# A nanobody against a Nudix hydrolase domain

The binder covers a mixed surface on its target, a Nudix hydrolase domain-containing protein. An acidic helix lies along one part, short stretches of strand sit beside it, and several loops complete the site. The binder is a nanobody that meets this surface through CDR2, CDR3 and part of its framework.

Target sequence: MSDVRAKIAELIKKVNPFDSEEQEHIQDALDWIASGVEIFRIEKPAVPLKHLVSYSVLVDSKERKVLLLDHKKALKKLPSGGHIDKDEMPFETAKRELAEELGIEPKPTLNNSDIPVFVTVTKTVGLTPGHIDVSLWFVFEGDSKLKINDESEEFRKEFDGFHWLGFDEILLMPIEEFDPNMHRFVNKLKKII

Starting nanobody: QVKLQESGGGLVQPGESLTLSCAVSVRLDDNIAMGWYRQAPGKQREMVASIFDPENTNYLDSVKGRFTVSRDNTKNTVKLQMNSLKPEDTAIYYCNAIDEVTLRFRDYWGQGTQVTVSS

Computed backbone of the complex, before any changes:
């Protein structure tokens, strides 16, 4: 067993759950890692079916806005992020995805650590084959006044655009436009910002 | 509580075919993802194929084109058709269900069936 599995489990244990649903998702993820099955996506689109994902969420804490991207395949407004490569630590994935997808250098996280802010376990459906994402949400300081390079080939392959949306604005929008956990995520952010 | 029972394993020659079957104790619906895993001695259990519905399947690259997973929700069964078998396919094959129960995605496992492809 790789040392990375144990380190990821320790990171997840350090997450302070927001609600009973996050508590159940944390326990699901810990039980899953302890089972010994493969937790990294080793082959596209979904081998294994359940695997680690990292979200790299840019948050403008002063303007209280979240950067969300119009994801072509999911048909939803989602944070930047991606699948965690075999034996990669989730925080390294989060930093790499910001650079690759948005062309920006990693900023300090809002909690000044490599501990994710939020943990979710979600069944995905849509234009891609369904799978189960065990998602670690990392929150980075963003500036809603700075330009995002949305003209890059990497951006255009996966996204149709981007939005800086306010916390309360997101909470008033239908959850179907977002990750199913987005309202819960925003409510957790409001407690820590 | 989901219970799973595999059948159809055995000893075959390279190039031959086997069909594995998995009987499922509950009605198969959209809340249950089914899969086949295998484990060779000294190796990690790896996913071979998964199926949510007939149009939503996934395969390990080394078995694509040779293996086909299917489910029959009316008979509560899942099958793995294994064609062009190779010695490296030798393993215990496990049926797996992931059942979405309230706030968790719980794994259930069968007891396994041995597939041996002679070298």
């Amino acid at each position: 067993m790789s040392d990375v599995r144990a380190k990821i489990a320790e990171l997840i244990k350090k997450v302070n759950p927001f609600d009973s649903e996050e508590q159940e998702h944390i326990q699901d993820a810990l039980d899953w890692i302890a089972s010994g099955v493969e937790i990294f996506r080793i082959e596209k689109p979904a081998v294994p079916l359940k695997h680690l994902v990292s979200y790299s969420v840019l948050v403008d804490s002063k303007e209280r806005k979240v950067l969300l991207l119009d994801h072509k395949k999911a048909l939803k407004k989602l944070p930047s992020g991606g699948h965690i490569d075999k034996d990669e630590m989730p925080f390294e994935t989060a930093k790499r995805e910001l650079a690759e997808e948005l062309g920006i250098e990693p900023k300090p996280t809002l909690n000044n650590s490599d501990i994710p802010v939020f943990v979710t376990v979600t069944k995905t459906v849509g234009l891609t084959p369904g799978h189960i994402d065990v998602s670690l949400w990392f929150v980075f300081e963003g500036d809603s006044k700075l330009k995002i390079n949305d003209e890059s080939e990497e951006f255009r392959k996966e996204f149709d655009g981007f939005h800086w949306l306010g916390f309360d604005e997101i909470l008033l929008m239908p959850i179907e436009e977002f990750d199913p956990n987005m309202h819960r995520f925003v409510n957790k952010l409001k407690k820590i910002i | 509580q989901v219970k799973l029972q595999e059948s159809g394993g055995g000893l075959v020659q390279p190039g031959e075919s086997l069909t594995l079957s998995c009987a499922v104790s509950v009605r198969l619906d959209d809340n249950i993802a089914m899969g086949w895993y295998r484990q060779a001695p000294g190796k990690q259990r790896e996913m071979v194929a998964s199926i949510f519905d007939p149009e939503n399947t996934n395969y390990l690259d080394s078995v694509k084109g040779r293996f086909t997973v299917s489910r029959d929700n009316t008979k509560n069964t899942v099958k793995l058709q294994m064609n062009s078998l190779k010695p490296e396919d030798t393993a215990i094959y496990y049926c797996n269900a992931i059942d979405e129960v309230t706030l968790r995605f719980r794994d259930y496992w069968g007891q396994g069936t041995q597939v041996t492809v002679s070298s």

Residues are numbered sequentially along each chain, not by an antibody scheme, and every substitution is in the binder. All structures and outcomes here are computed predictions, plausible but untested by experiment.

## The acidic helix and its neighboring strands

The first mutant is F52D+R104H. In CDR2, F52 rests against target L49, K123, G130 and H131. In CDR3, R104 forms salt bridges with target E24 and D31 and lies along Q27 and D28. Engineered into the starting design, the pair is predicted to loosen binding greatly. The model finds no reliable placement for the binder. Aspartate removes an aromatic surface, and histidine is shorter than arginine and mostly uncharged, so either could be responsible.

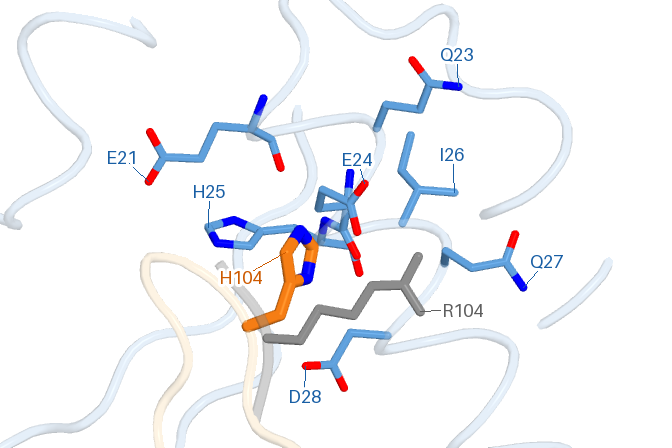
R104H overlaid on the earlier pose near target E24, Q27 and D28, with the old side chain gray, the new one orange and the target's residues blue. Here and below, any dashes link polar atoms that lie close in one sampled model; the discussion ignores those that don't recur across predictions.

L103S+F105E changes the residues on either side of R104. L103 touches target E21 and E24. F105 nestles against target V121, T122, K123 and I132, while its backbone hydrogen-bonds to D28 and K50. This mutant is likely a far poorer binder than the starting design. Its position on the target is uncertain. Both substitutions remove hydrophobic surface, and glutamate would bring a negative charge close to target D28.

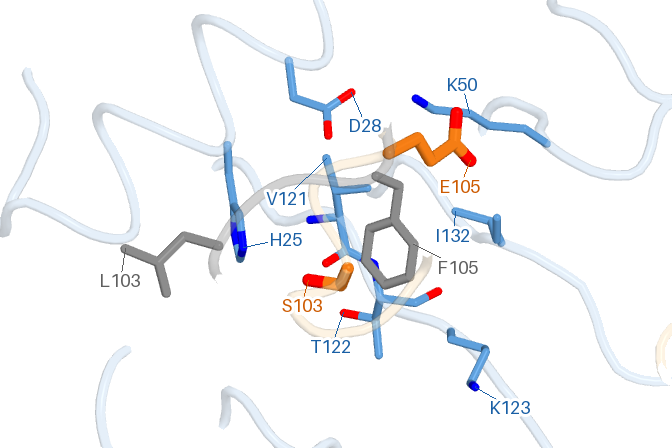
L103S+F105E overlaid on the earlier pose, with target H25, D28, V121, K123 and I132.

F105Y+R106V adds a hydroxyl to that same ring and replaces R106, which has no consistent target contact. Predicted binding moves sharply downward. Again no dependable complex emerges. The hydroxyl may fit poorly among nonpolar neighbors, or R106 may help shape CDR3. The starting design remains the best so far.

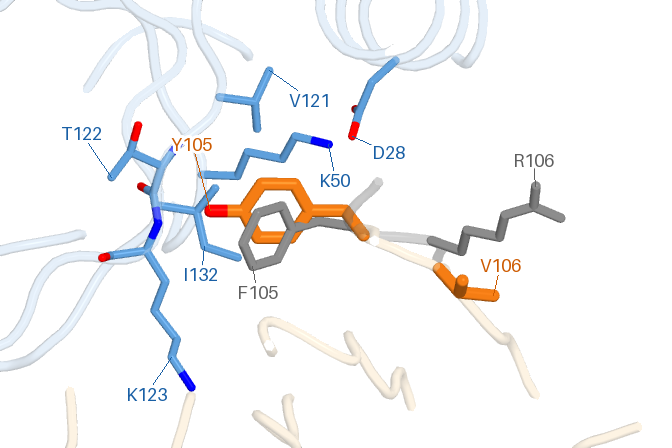
F105Y+R106V overlaid on the earlier pose, with target D28, K50, V121, K123 and I132.

## The target loop around P129 and G130

N56I+L103V spans both binding loops. N56 touches target P129 and hydrogen-bonds to the backbone of G130, while L103 leans on target E21 and E24. Should the binder carry both substitutions, its affinity is expected to rise, and this becomes the best design so far. I56 keeps the P129 contact but not the hydrogen bond, and binder E100 loses its salt bridge to target K123. V103 keeps leucine's partners and adds target H25, including a hydrogen bond from its own backbone. The shorter side chain may let CDR3 settle closer to the helix, though the two contributions cannot be separated.

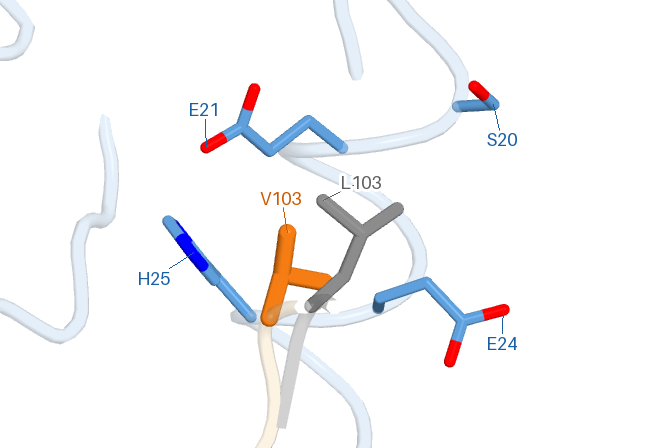
L103V beside target E21, E24 and H25.

F52K acts alone on the ring that now touches target K123 and G130. Modelled binding deteriorates severely against the best design so far. No convincing bound arrangement remains. Lysine probably fails to replace the flat packing surface, and it puts a positive charge next to target K123.

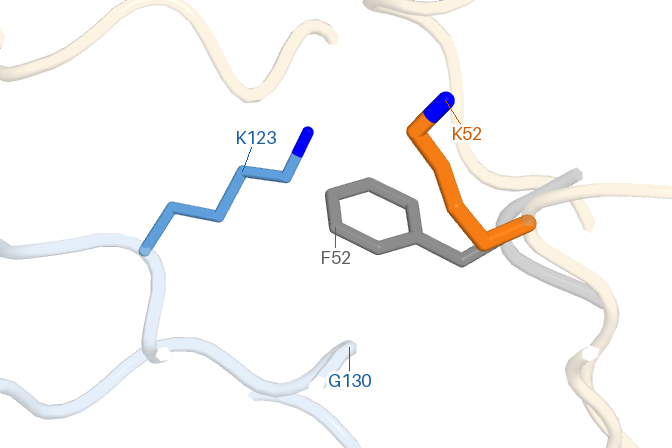
F52K overlaid on the earlier pose, with target K123 and G130.

F52M+I98V changes the same ring and trims I98, a CDR3 residue lying against target I132. The model flags a likely affinity loss, and the pair is not kept. M52 reaches target L49, K123, G130 and I132, and V98 still touches I132, so the contacts alone do not explain the drop. A flexible methionine may pack less firmly than a ring, or valine may leave a small gap.

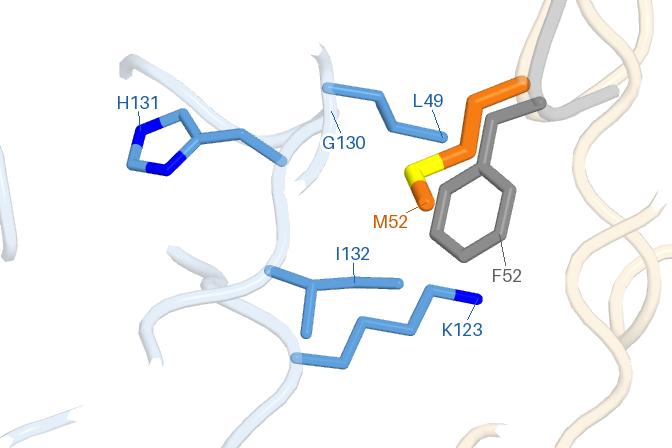
F52M among target L49, K123, G130, H131 and I132.

In I56L+F105Q, the old residues are I56, against target P129, and F105, against target V121, K123 and I132. Built into the best design so far, the pair is predicted to weaken binding drastically. The binder has no trustworthy docked position. Exchanging isoleucine for leucine is chemically mild, so suspicion falls on the polar glutamine in a largely hydrophobic site.

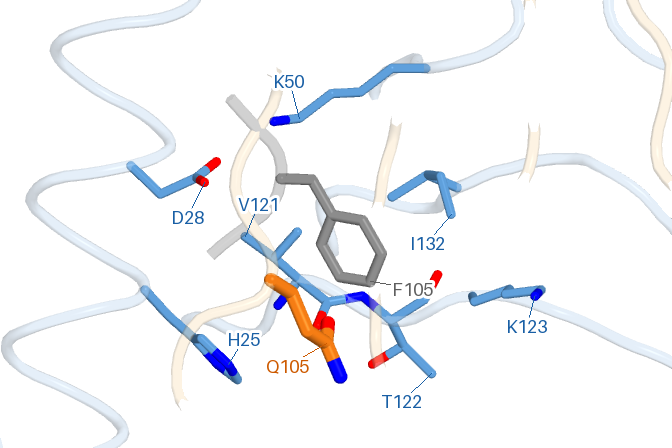
F105Q with target D28, K50, V121, K123 and I132.

S50A+F52W alters two CDR2 neighbors. S50 only grazes target L49, and F52 lies on target K123 and G130. The result is likely a better binder than the best design so far, and both substitutions are carried forward. A50 now sits against L49, as does binder N58. W52 spreads across target L49, K123, G130, H131 and I132 and hydrogen-bonds to the G130 backbone. Tryptophan offers a broader ring and an NH donor, while alanine suits a leucine neighbor, so both may contribute.

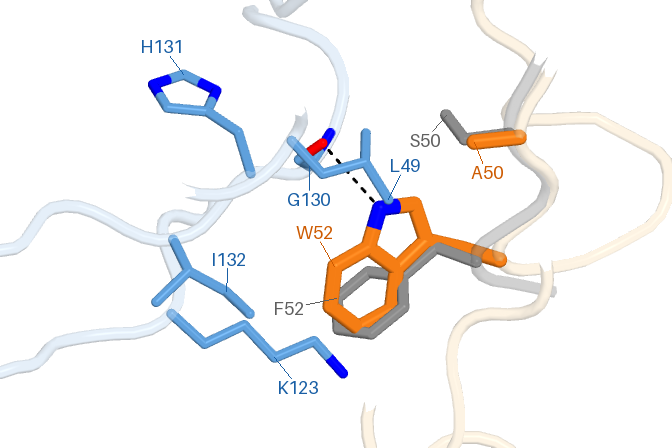
S50A+F52W with target L49, K123, G130, H131 and I132.

## Target L49 and the flanks of CDR3

A33V enlarges a CDR1 residue that just brushes target L49. Predicted affinity heads steeply downward, so alanine stays. V33 does contact L49, and binder E100 regains its salt bridge with target K123, which leaves the loss unexplained by contacts. One possibility is that the branched side chain crowds neighboring binder residues.

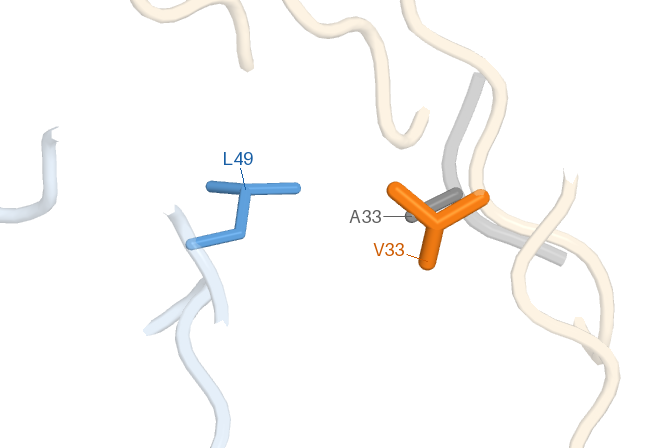
A33V next to target L49.

V103S+F105Y replaces the valine on target E21, E24 and H25 and the phenylalanine on target V121, K123 and I132. With this pair, affinity is expected to fall, and the best design so far stands. S103 packs only against E21, with a backbone hydrogen bond to H25. Y105 keeps the ring's packing but loses the backbone hydrogen bond to target D28. Binder R104 slips off target Q27 and D28, and binder N58 off target L49. CDR3 seems to sit less snugly on the helix, which new framework contacts with target G36 and V37 apparently do not offset.

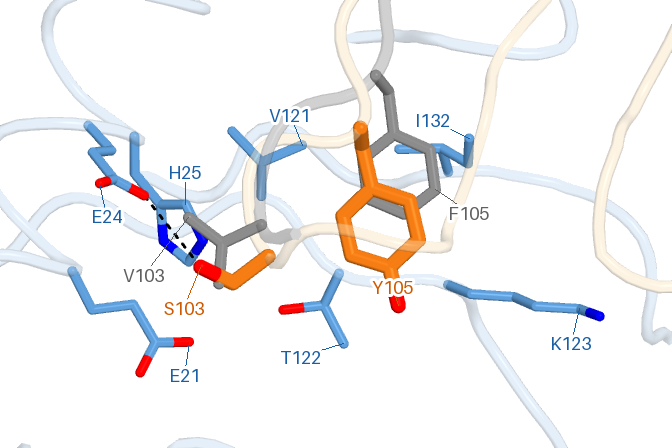
V103S+F105Y with target E21, E24, H25, V121, K123 and I132.

D107L replaces a CDR3 aspartate that makes only glancing contact with target W32. Modelled binding improves over the best design so far, and the substitution is kept. L107 settles against target V37, and binder I98 now also reaches target L49. As the only change, D107L earns the credit, probably because a nonpolar side chain suits V37 better than a carboxylate does.

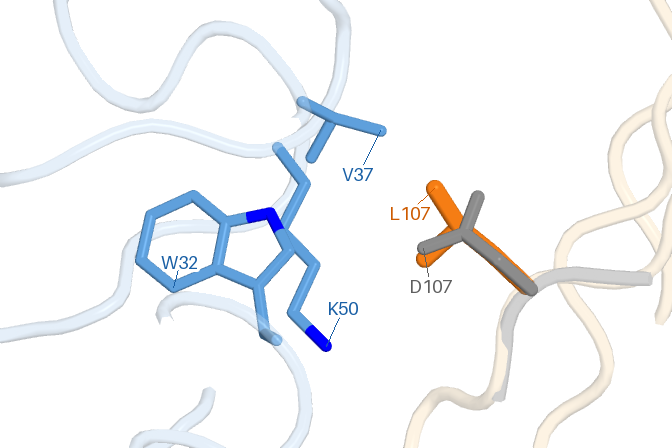
D107L with target W32, V37 and K50.

F105L+L107Q changes that leucine on target V37 along with the ring on target V121, K123 and I132. The prediction flags a large affinity loss, so neither is adopted. L105 occupies the same site but lacks the backbone hydrogen bond to target D28, and Q107 only skims target W32 and V37. In CDR2, A50 and N58 leave target L49, though framework M47 picks it up, and W52 loses its hydrogen bond to target G130. Looser CDR3 packing may be shifting the whole binder.

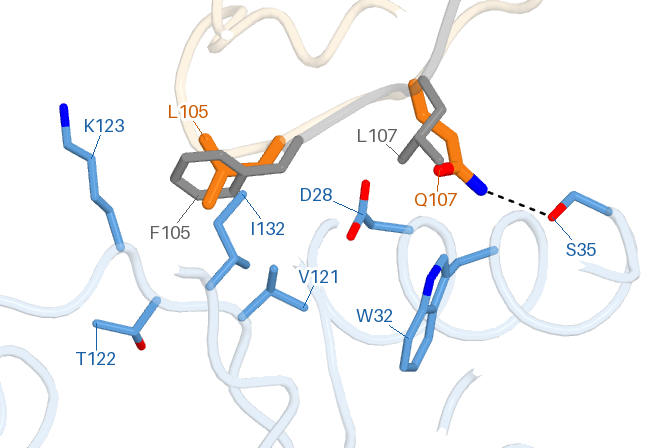
F105L+L107Q with target D28, W32, V121, K123 and I132.

## The CDR2 rim and the charges of CDR3

I56N+D99R restores asparagine where I56 touches target P129, and reverses the charge of D99, which has no stable target contact. Introduced into the best design so far, the pair is predicted to tighten binding, and both are carried forward. N56 hydrogen-bonds to the P129 backbone, while R99 also stays clear of the target. The hydrogen bond may help, as may a more positive CDR3 near the acidic helix. Position 56 has now changed in both directions within improved pairs, so its own preference is unresolved.

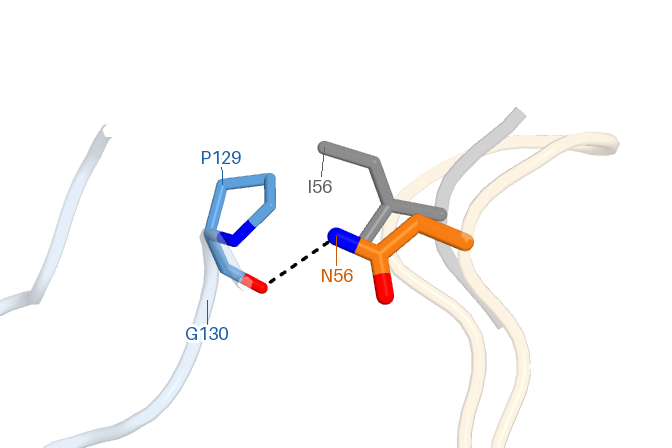
I56N beside target P129 and G130.

N58Y enlarges a CDR2 residue that rests on target L49. It is likely on par with the best design so far, and is not adopted. Y58 touches target P45, A46 and L49 and hydrogen-bonds to the P129 backbone, but binder N56 loses its own bond there. The gain and the loss may cancel.

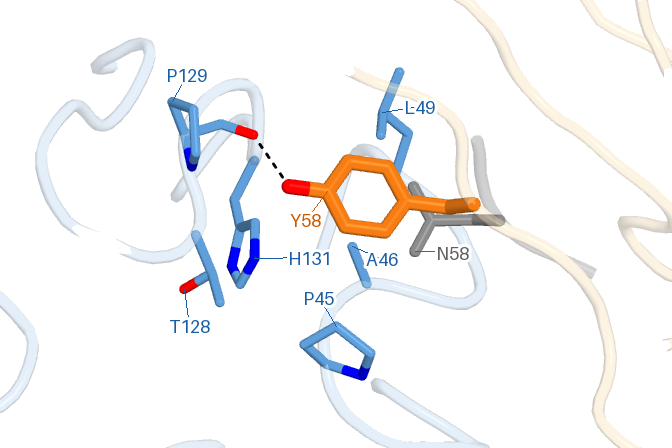
N58Y with target P45, A46, L49 and P129.

R104E+L107K replaces the arginine paired with target E24 and D31 and the leucine on target V37. Predicted binding turns sharply downward, and the pair is dropped. The model cannot place this binder with confidence. Glutamate would face an acidic helix, and lysine would put charge on a nonpolar contact, so both are plausible causes.

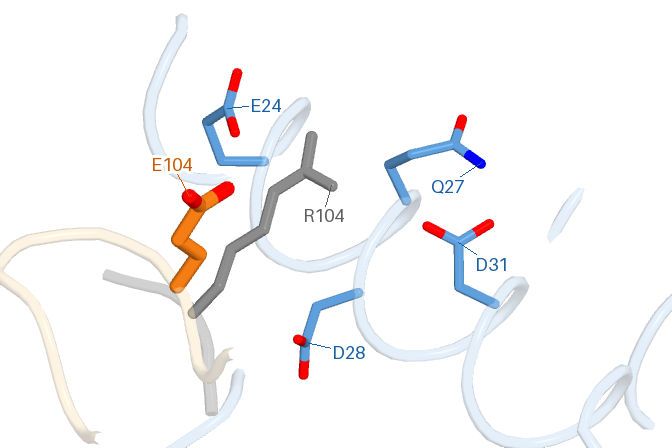
R104E overlaid on the earlier pose, with target E24, Q27, D28 and D31.

## The resulting interface

The best design overall carries S50A+F52W+D99R+L103V+D107L, with position 56 back at asparagine. It is predicted to bind far better than the starting design, through a confidently modelled interface.

Final nanobody: QVKLQESGGGLVQPGESLTLSCAVSVRLDDNIAMGWYRQAPGKQREMVAAIWDPENTNYLDSVKGRFTVSRDNTKNTVKLQMNSLKPEDTAIYYCNAIREVTVRFRLYWGQGTQVTVSS

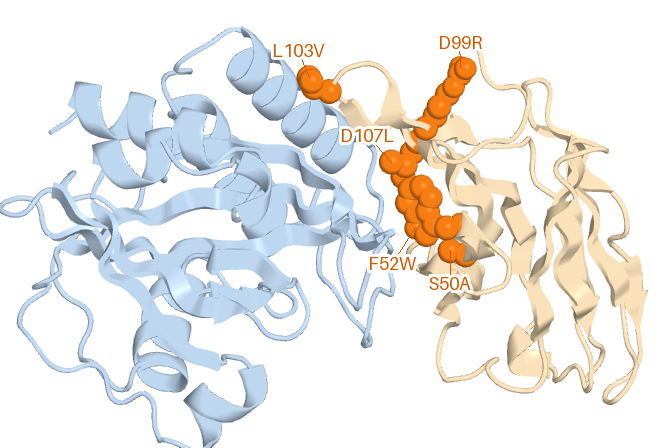
The whole final complex, with the target pale blue, the binder pale orange and side chains that differ from the start as orange spheres.

## What this target wants

The predictions favor a CDR3 with arginine at 104, facing target E24 and D31, and phenylalanine at 105, against target V121, K123 and I132. Every mutant altering either fares worse, though each also carries a second substitution. Around them, the favored design has valine at 103 on the helix, isoleucine at 98 on target L49 and I132, and leucine at 107 on target V37.

In CDR2, the predictions favor a large aromatic at 52, with tryptophan also bonding to the target G130 backbone, and a small residue at 50 against target L49. Positions 56 and 58 appear more tolerant. Framework Q44, M47, D61 and W109 hold the target's loops in both the starting and final designs.

The predictions argue against charge at 52, negative charge at 104, polar side chains at 105 or 107, and enlarging A33 to valine. Extra contacts alone do not guarantee a predicted gain.